The target was RNA 2',3'-cyclic phosphodiesterase from Anaerobranca: MRLFYAIQLPQGVKEYLSNIQSVIKNNSIKGNFSYIDNFHLTLAYIGEVDGKEEKVLREILHTSYNGEKQFSLVIKGIGNFKRGNKDILWAGIEDNQKLIALQSTLVKNLIKEGFTLEKRPFKPHITLAREVVLKEQGLKVSFPPYNFNVEKISLMNSLRVKGRLTYIPIETVNLV

The starting design was a 63-residue minibinder: QRESLLKLHGFRFVRKVEWRGKSYAPYRNKHGAYAVVALDDAPPLSSDEAAAFLRDFERELRR

Predicted starting complex, target first:
């Protein structure tokens, strides 16, 4: 199983992001645009694991977040990662100390259990499209920030269902 | 023209507004959500600037 930890997004957030993505699409020569149901905020990517590792990862989710309070996040701005030929367009997250602390706790618990993690700094974002080439004039449209409440954190399975990349929550902790 | 930019997403042109010496247009969908289009030679707004623009625009509507 290919696993990662994420914050799932409410329908209102998905609609907000879909509006932004559609504007990007209309102003793009080409790109690989995420399916609306696949929008998420990744906390930690794990990768391929066996059944024993999966069980540990489910337990880590609960030991990391059981009893943690709900909190709000603000989506604002559009950014990109430029690394060679891999341009990724994303919606940004306003700096949030609770989010950073939650991710740090998860990483510490994962390392304690022997998992190897990505070394790059945590940069909260929601991927909208990959390999995008914008039209010459760029984006002329702006969106105001969007606030939403984080009510749960999930361990996600990444698989293909009838050839389509699909993300399914396999373990969830509800925040209080 | 500007109206058709957002037509696929249910956003409709409201009107042209001069804001801080440049021209912008609020667009609104049927759920009351807004986007802001930079017109002519106006630079695109940041998200925070779009929110400020929309606050000023909505205040003017309450005359």
């Amino acid at each position: 199983m290919r696993l990662f930890y994420a914050i799932q997004l409410p329908q209102g957030v998905k609609e907000y992001l879909s509006n932004i993505q559609s504007v990007i699409k209309n102003n793009s020569i080409k790109g690989n645009f995420s399916y609306i149901d696949n929008f998420h905020l990744t906390l930690a990517y794990i990768g391929e694991v066996d059944g024993k590792e999966e069980k540990v990862l489910r337990e880590i989710l609960h030991t990391s977040y059981n009893g943690e309070k709900q909190f709000s996040l603000v989506i604002k701005g559009i950014g990109n990662f430029k690394r060679g030929n891999k341009d990724i367009l994303w919606a940004g997250i306003e700096d949030n100390q609770k989010l950073i602390a939650l991710q740090s706790t998860l990483v510490k618990n994962l390392i304690k259990e022997g998992f190897t993690l990505e070394k790059r700094p945590f940069k909260p974002h929601i991927t909208l499209a990959r390999e995008v080439v914008l039209k010459e004039q760029g984006l002329k449209v702006s969106f105001p920030p969007y606030n939403f409440n984080v009510e749960k954190i999930s361990l996600m399975n990444s698989l293909r269902v009838k050839g389509r990349l699909t993300y399914i929550p396999i373990e969830t902790v509800n925040l209080v | 023209q500007r109206e058709s930019l957002l037509k696929l997403h249910g956003f409709r042109f409201v009107r042209k507004v001069e804001w801080r010496g440049k021209s912008y247009a609020p667009y609104r969908n049927k759920h009351g959500a807004y986007a802001v289009v930079a017109l002519d030679d106006a630079p695109p707004l940041s998200s925070d600037e779009a929110a400020a623009f929309l606050r000023d625009f909505e205040r003017e509507l309450r005359r």

The site comprised a target helix carrying N19 and N26, strand residues K76 and G77, and a loop running from K140 to P145. The binder's third strand paired with this loop, and its second helix lay against target K76, P144 and P145. All structures and effects on binding were computed, not measured. Mutations refer to the binder, and each mutant was made from and compared with the incumbent, the best design so far.

## Mutant 1: A38F and L54F

The predicted effect of A38F with L54F on binding was strongly unfavorable. Binder A38 had paired backbones with target K140, while L54 had rested on target P144. No reliable pose emerged, so crowding by either aromatic ring remained a conjecture.

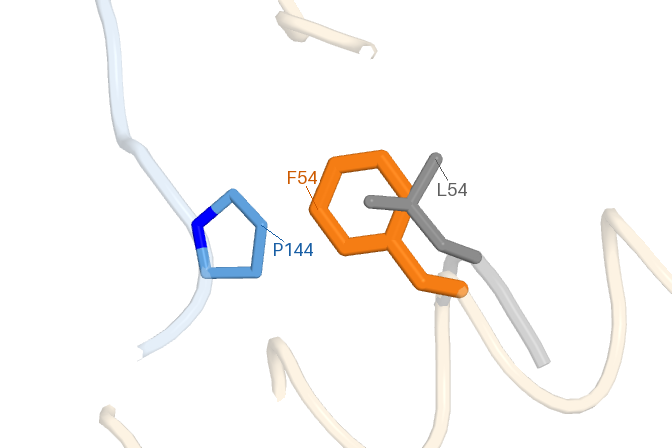
L54F laid onto the earlier pose near target P144, with the old side chain gray, the new one orange and target residues blue. In every panel, a dashed line is a polar contact in that particular model; the text follows the consensus of the predictions, so the two can differ.

## Mutant 2: P44A and L45K

It seemed that P44A with L45K left predicted affinity far lower. In the binder's loop, P44 had lain against target K140, and the L45 backbone had hydrogen-bonded to target S142. The mutant could not be placed with confidence. Losing proline's rigidity, or adding positive charge near the target lysine, may have been responsible.

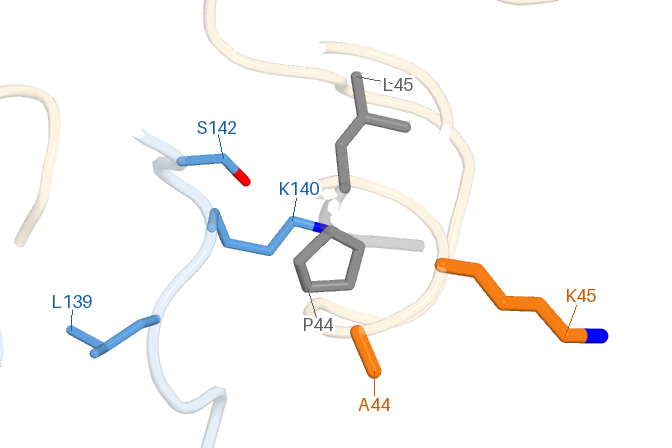
P44A and L45K laid onto the earlier pose, with target L139, K140 and S142.

## Mutant 3: A38V and S46A

According to the model, A38V with S46A likely diminished binding greatly. Valine added bulk where the binder's strand paired with target K140, and alanine removed a hydroxyl from a loop residue that had grazed target S142. Without a dependable pose, neither could be singled out.

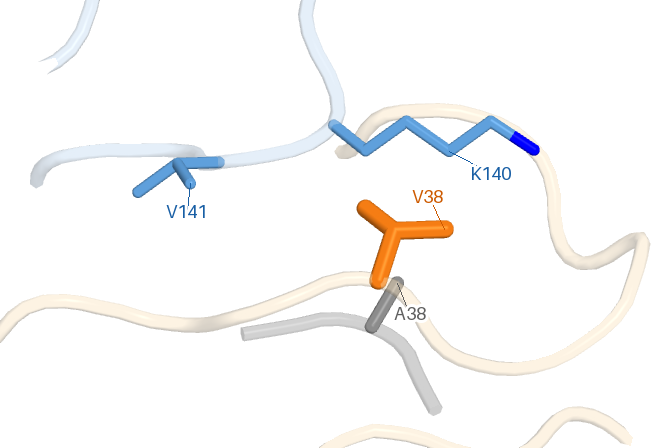
A38V with target K140 and V141.

## Mutant 4: Y34F and L45Q

The Y34F/L45Q variant was predicted to be a much weaker binder than the incumbent, and its position was unresolved. Binder Y34 had only brushed target F143 and P144. L45 had bonded to target S142 through its backbone, which glutamine shares, so the old contacts offered little explanation.

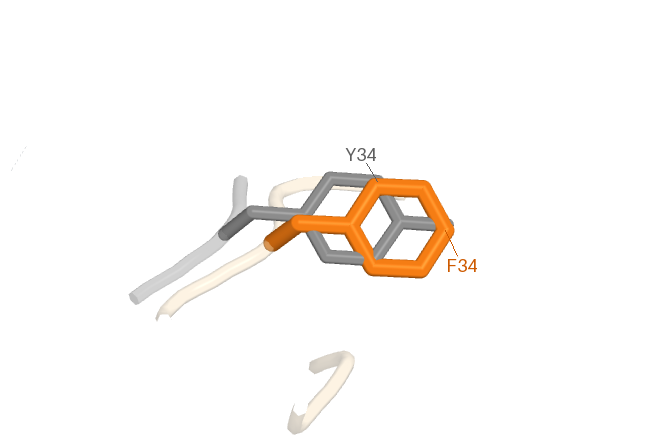
Y34F laid onto the earlier pose, with no target residue close enough to draw.

## Mutant 5: L5F and A35T

The L5F/A35T variant was expected to bind far less tightly. Binder L5, in the first helix, had made no lasting contact, whereas A35, in the third strand, had sat against target F143. A branched, polar threonine might fit poorly there, but no trustworthy pose was available to check this.

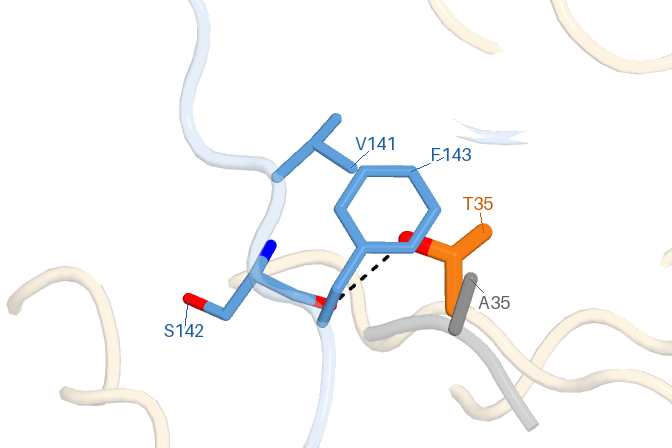
A35T with target V141, S142 and F143.

## Mutant 6: A42Y and L54Y

Once A42Y and L54Y were made, the modelled grip was much looser and the docking uncertain. The binder's A42 backbone had hydrogen-bonded to target K140, and L54 had met target P144. Either tyrosine may have fitted less well than the aliphatic residue it replaced.

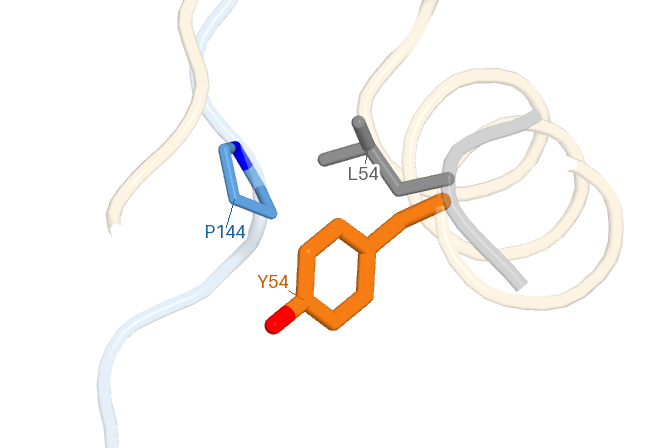
L54Y laid onto the earlier pose near target P144.

## Mutant 7: N29Q and L45K

The computed effect of N29Q with L45K was strongly unfavorable, with no convincing pose. Binder N29, in the second strand, had lightly touched target N19. Every L45 replacement so far had accompanied a large predicted loss, perhaps because leucine shaped the loop meeting target S142.

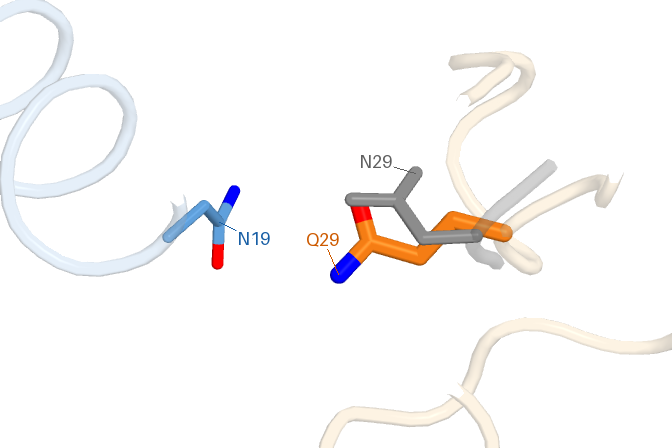
N29Q laid onto the earlier pose near target N19.

## Mutant 8: L45A and L54M

L45A with L54M appeared to leave predicted affinity much lower, again without a settled pose. Both side chains stayed nonpolar, so hydrophobicity alone was apparently insufficient. Leucine's shape may have mattered beside target S142, target P144 or both.

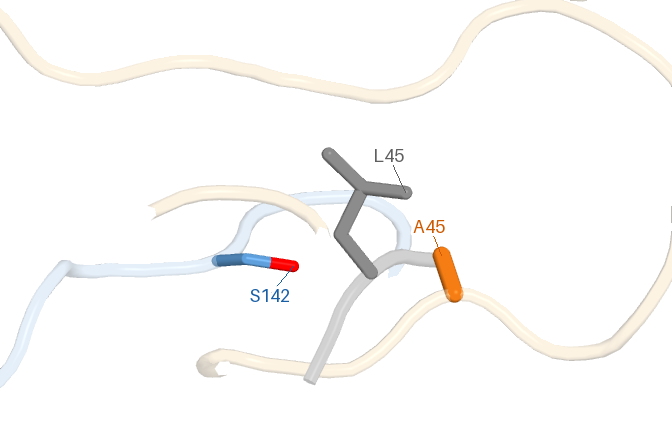
L45A laid onto the earlier pose near target S142.

## Mutant 9: V37I and A38T

By the model's account, V37I with A38T likely weakened binding greatly. Yet binder I37 still met target V141, and T38 kept the backbone pairing with target K140 while also leaning against it. These contacts did not explain the loss, although every enlargement of A38 had now occurred in a much poorer mutant.

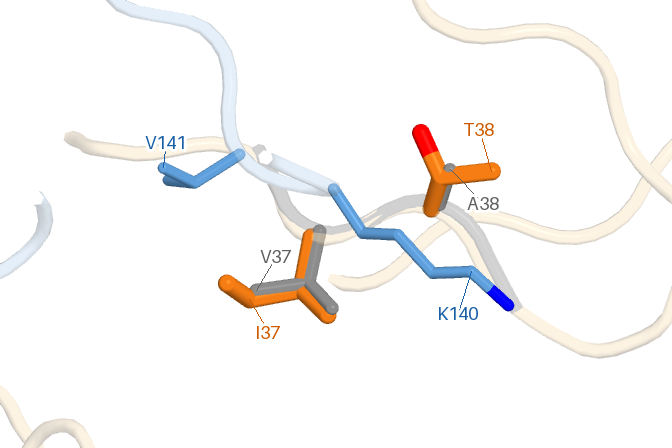
V37I and A38T with target K140 and V141.

## Mutant 10: F11L and A50Y

The F11L/A50Y variant was a far weaker binder in the prediction. Binder residue 11, in a loop, moved from target N19 to V23, while Y50, in the second helix, pressed against target S142, F143 and P144, which alanine had only skimmed.

The pose shifted, bringing binder Y27 to target V23, N26 and N27. Binder A35 lost target F143, and S47 lost both target K76 and its bond to the F143 backbone. The new contacts apparently did not compensate.

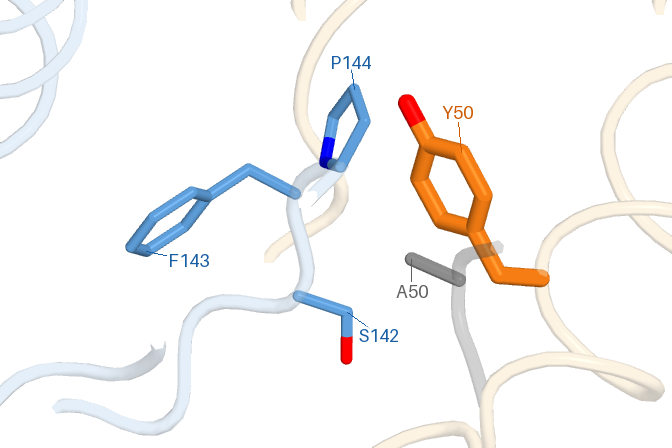
A50Y with target S142, F143 and P144.

## Mutant 11: A42L and L54P

The A42L/L54P variant was expected to bind much less tightly, and no credible pose was found. Leucine enlarged the binder loop residue bonded to target K140. Proline, lacking a backbone NH, may have distorted the second helix where it met target P144.

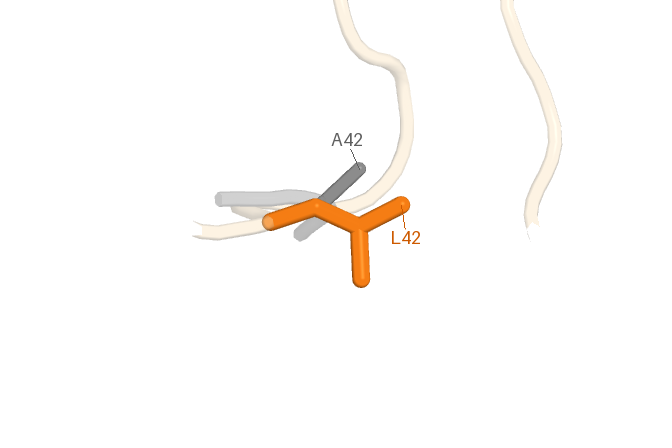
A42L laid onto the earlier pose, with no target residue close enough to draw.

## Mutant 12: L5H and A51R

With L5H and A51R in place, the binder was predicted to grip more tightly. Binder H5 brushed target N27 and E136, where leucine had made no steady contact. R51, in the second helix, lay on target P145, which alanine had scarcely reached, and the binder's K7 backbone gained a hydrogen bond to target N27. Greater reach at either edge may have helped. This mutant became the incumbent.

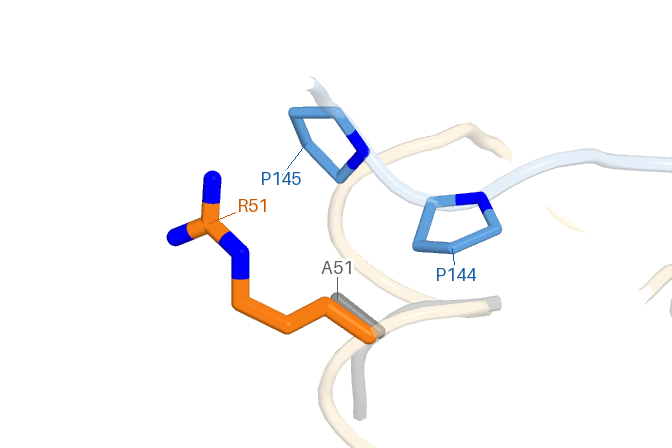
A51R with target P144 and P145.

## Mutant 13: A33Q and S47A

The predicted effect of A33Q with S47A was unfavorable. Binder Q33, in the third strand, made only glancing contacts around target N19. A47 retained target P145 but lost K76 and, lacking a hydroxyl, the bonds to the target's G77 and F143 backbones, a plausible cause. Binder K7, H9 and N29 also lost contacts with target N27, N26 and N19, respectively. The incumbent stood.

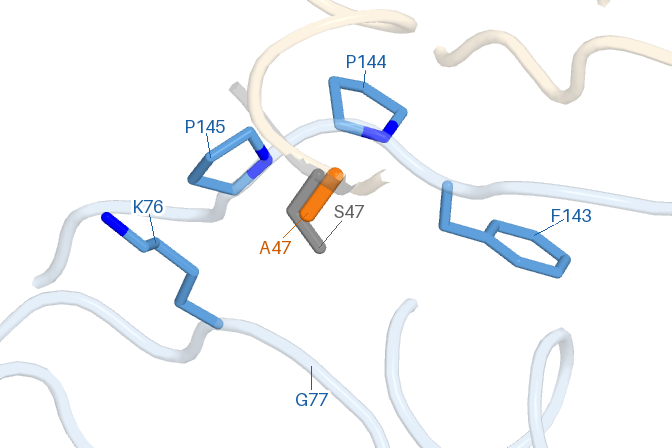
S47A with target K76, G77, F143, P144 and P145.

## Mutant 14: K7A and H9I

It seemed that K7A with H9I, both in the first helix, left predicted affinity higher. K7A removed a positive charge near target K135, although the backbone bond to target N27 went too. Binder residue 9 moved from target N26 to S22, and H5 settled against target N26.

Relieved repulsion or better helix packing may have outweighed further losses, those of binder L8, N29 and V37 with target V23, N19 and V141, respectively. Both mutations were carried forward.

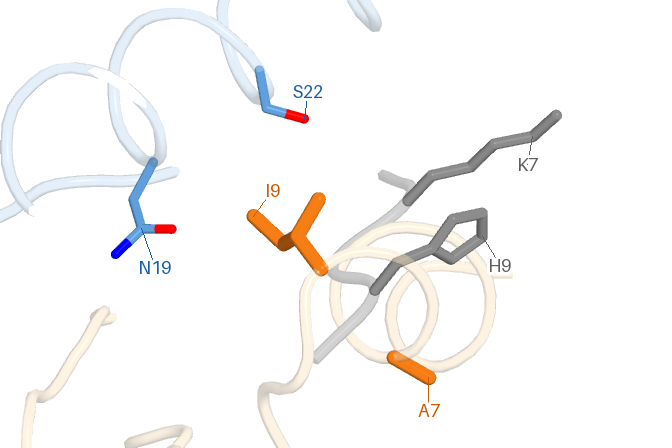
H9I and K7A with target N19 and S22, the old binder laid onto the new pose.

## Mutant 15: K16R and F57L

In the model, K16R with F57L likely had little or no effect on binding. Neither the loop position nor the helix position held steady contact with the target, before or after. Binder P44 gained contact with target K140, but the incumbent was retained.

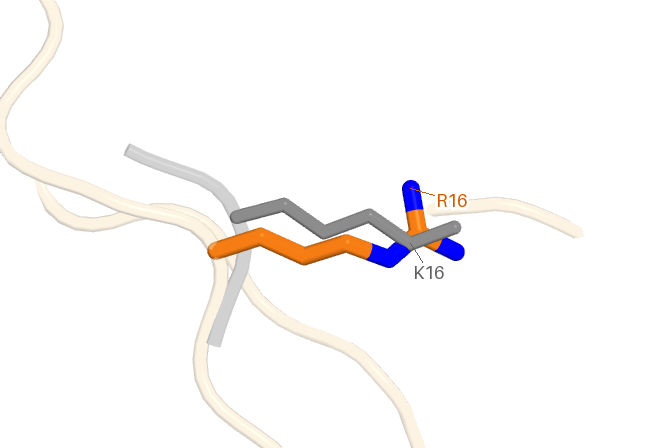
K16R, with no target residue close enough to draw.

## Mutant 16: Q1D and R2D

The Q1D/R2D variant was predicted to be a stronger binder than the incumbent. Neither original residue had engaged the target consistently. Binder D1 now grazed target N26, while D2 hydrogen-bonded to target N27 and lay against V141. Acidic residues suit a helix's N-terminus and may also have complemented the target's K135 and K140. The pair was kept, although binder R51 now sat near the like-charged target K76.

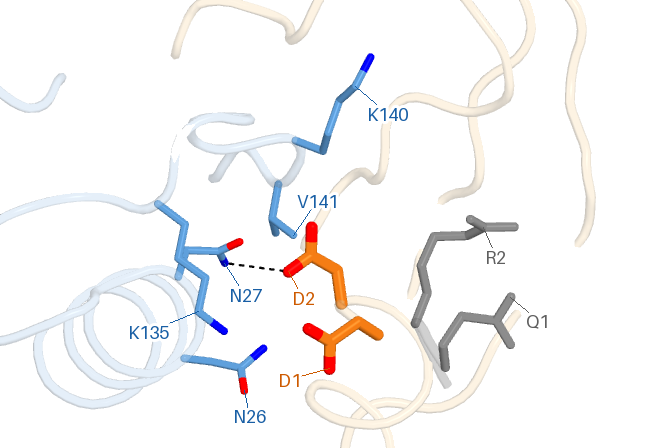
R2D and Q1D with target N26, N27, K135, K140 and V141.

## What the predictions favored

The best design combined Q1D, R2D, L5H, K7A, H9I and A51R, and was predicted to bind far better than the start, with a confidently modelled interface: DDESHLALIGFRFVRKVEWRGKSYAPYRNKHGAYAVVALDDAPPLSSDEARAFLRDFERELRR

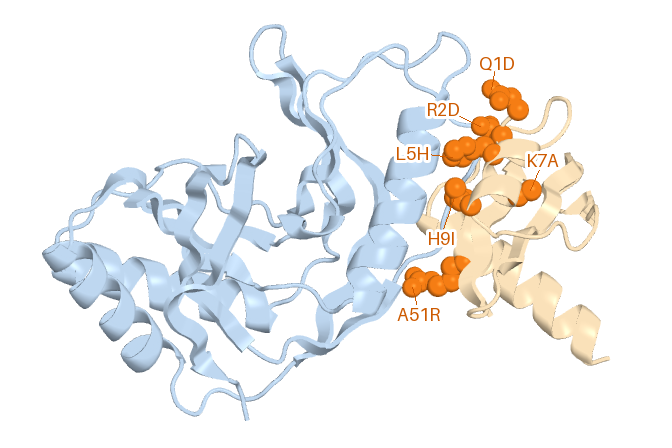
The final complex, with the target pale blue, the binder pale orange and side chains differing from the start as orange spheres.

The predictions favored preserving the backbone hydrogen bonds from binder V36 and L45 to target S142, and from A38 and A42 to target K140. Around these, the binder kept small alanines at 35, 38 and 42, leucines at 45 and 54, and F11 against target N19. Its second helix supplied the S47 hydroxyl for the target's F143 backbone, acidic D48 for target K76, and a long side chain at 51 for target P145.

On the binder's first helix, the predictions favored an acidic start, histidine at 5 to hydrogen-bond with target S22 and lie against V23 and N26, nonpolar L6 on target V141, and uncharged residues at 7 and 9. They disfavored mutants that enlarged the alanines along the target loop, replaced L45 or L54, or removed the S47 hydroxyl. Because every mutation was tested with a partner, these preferences remained inferences for any single position.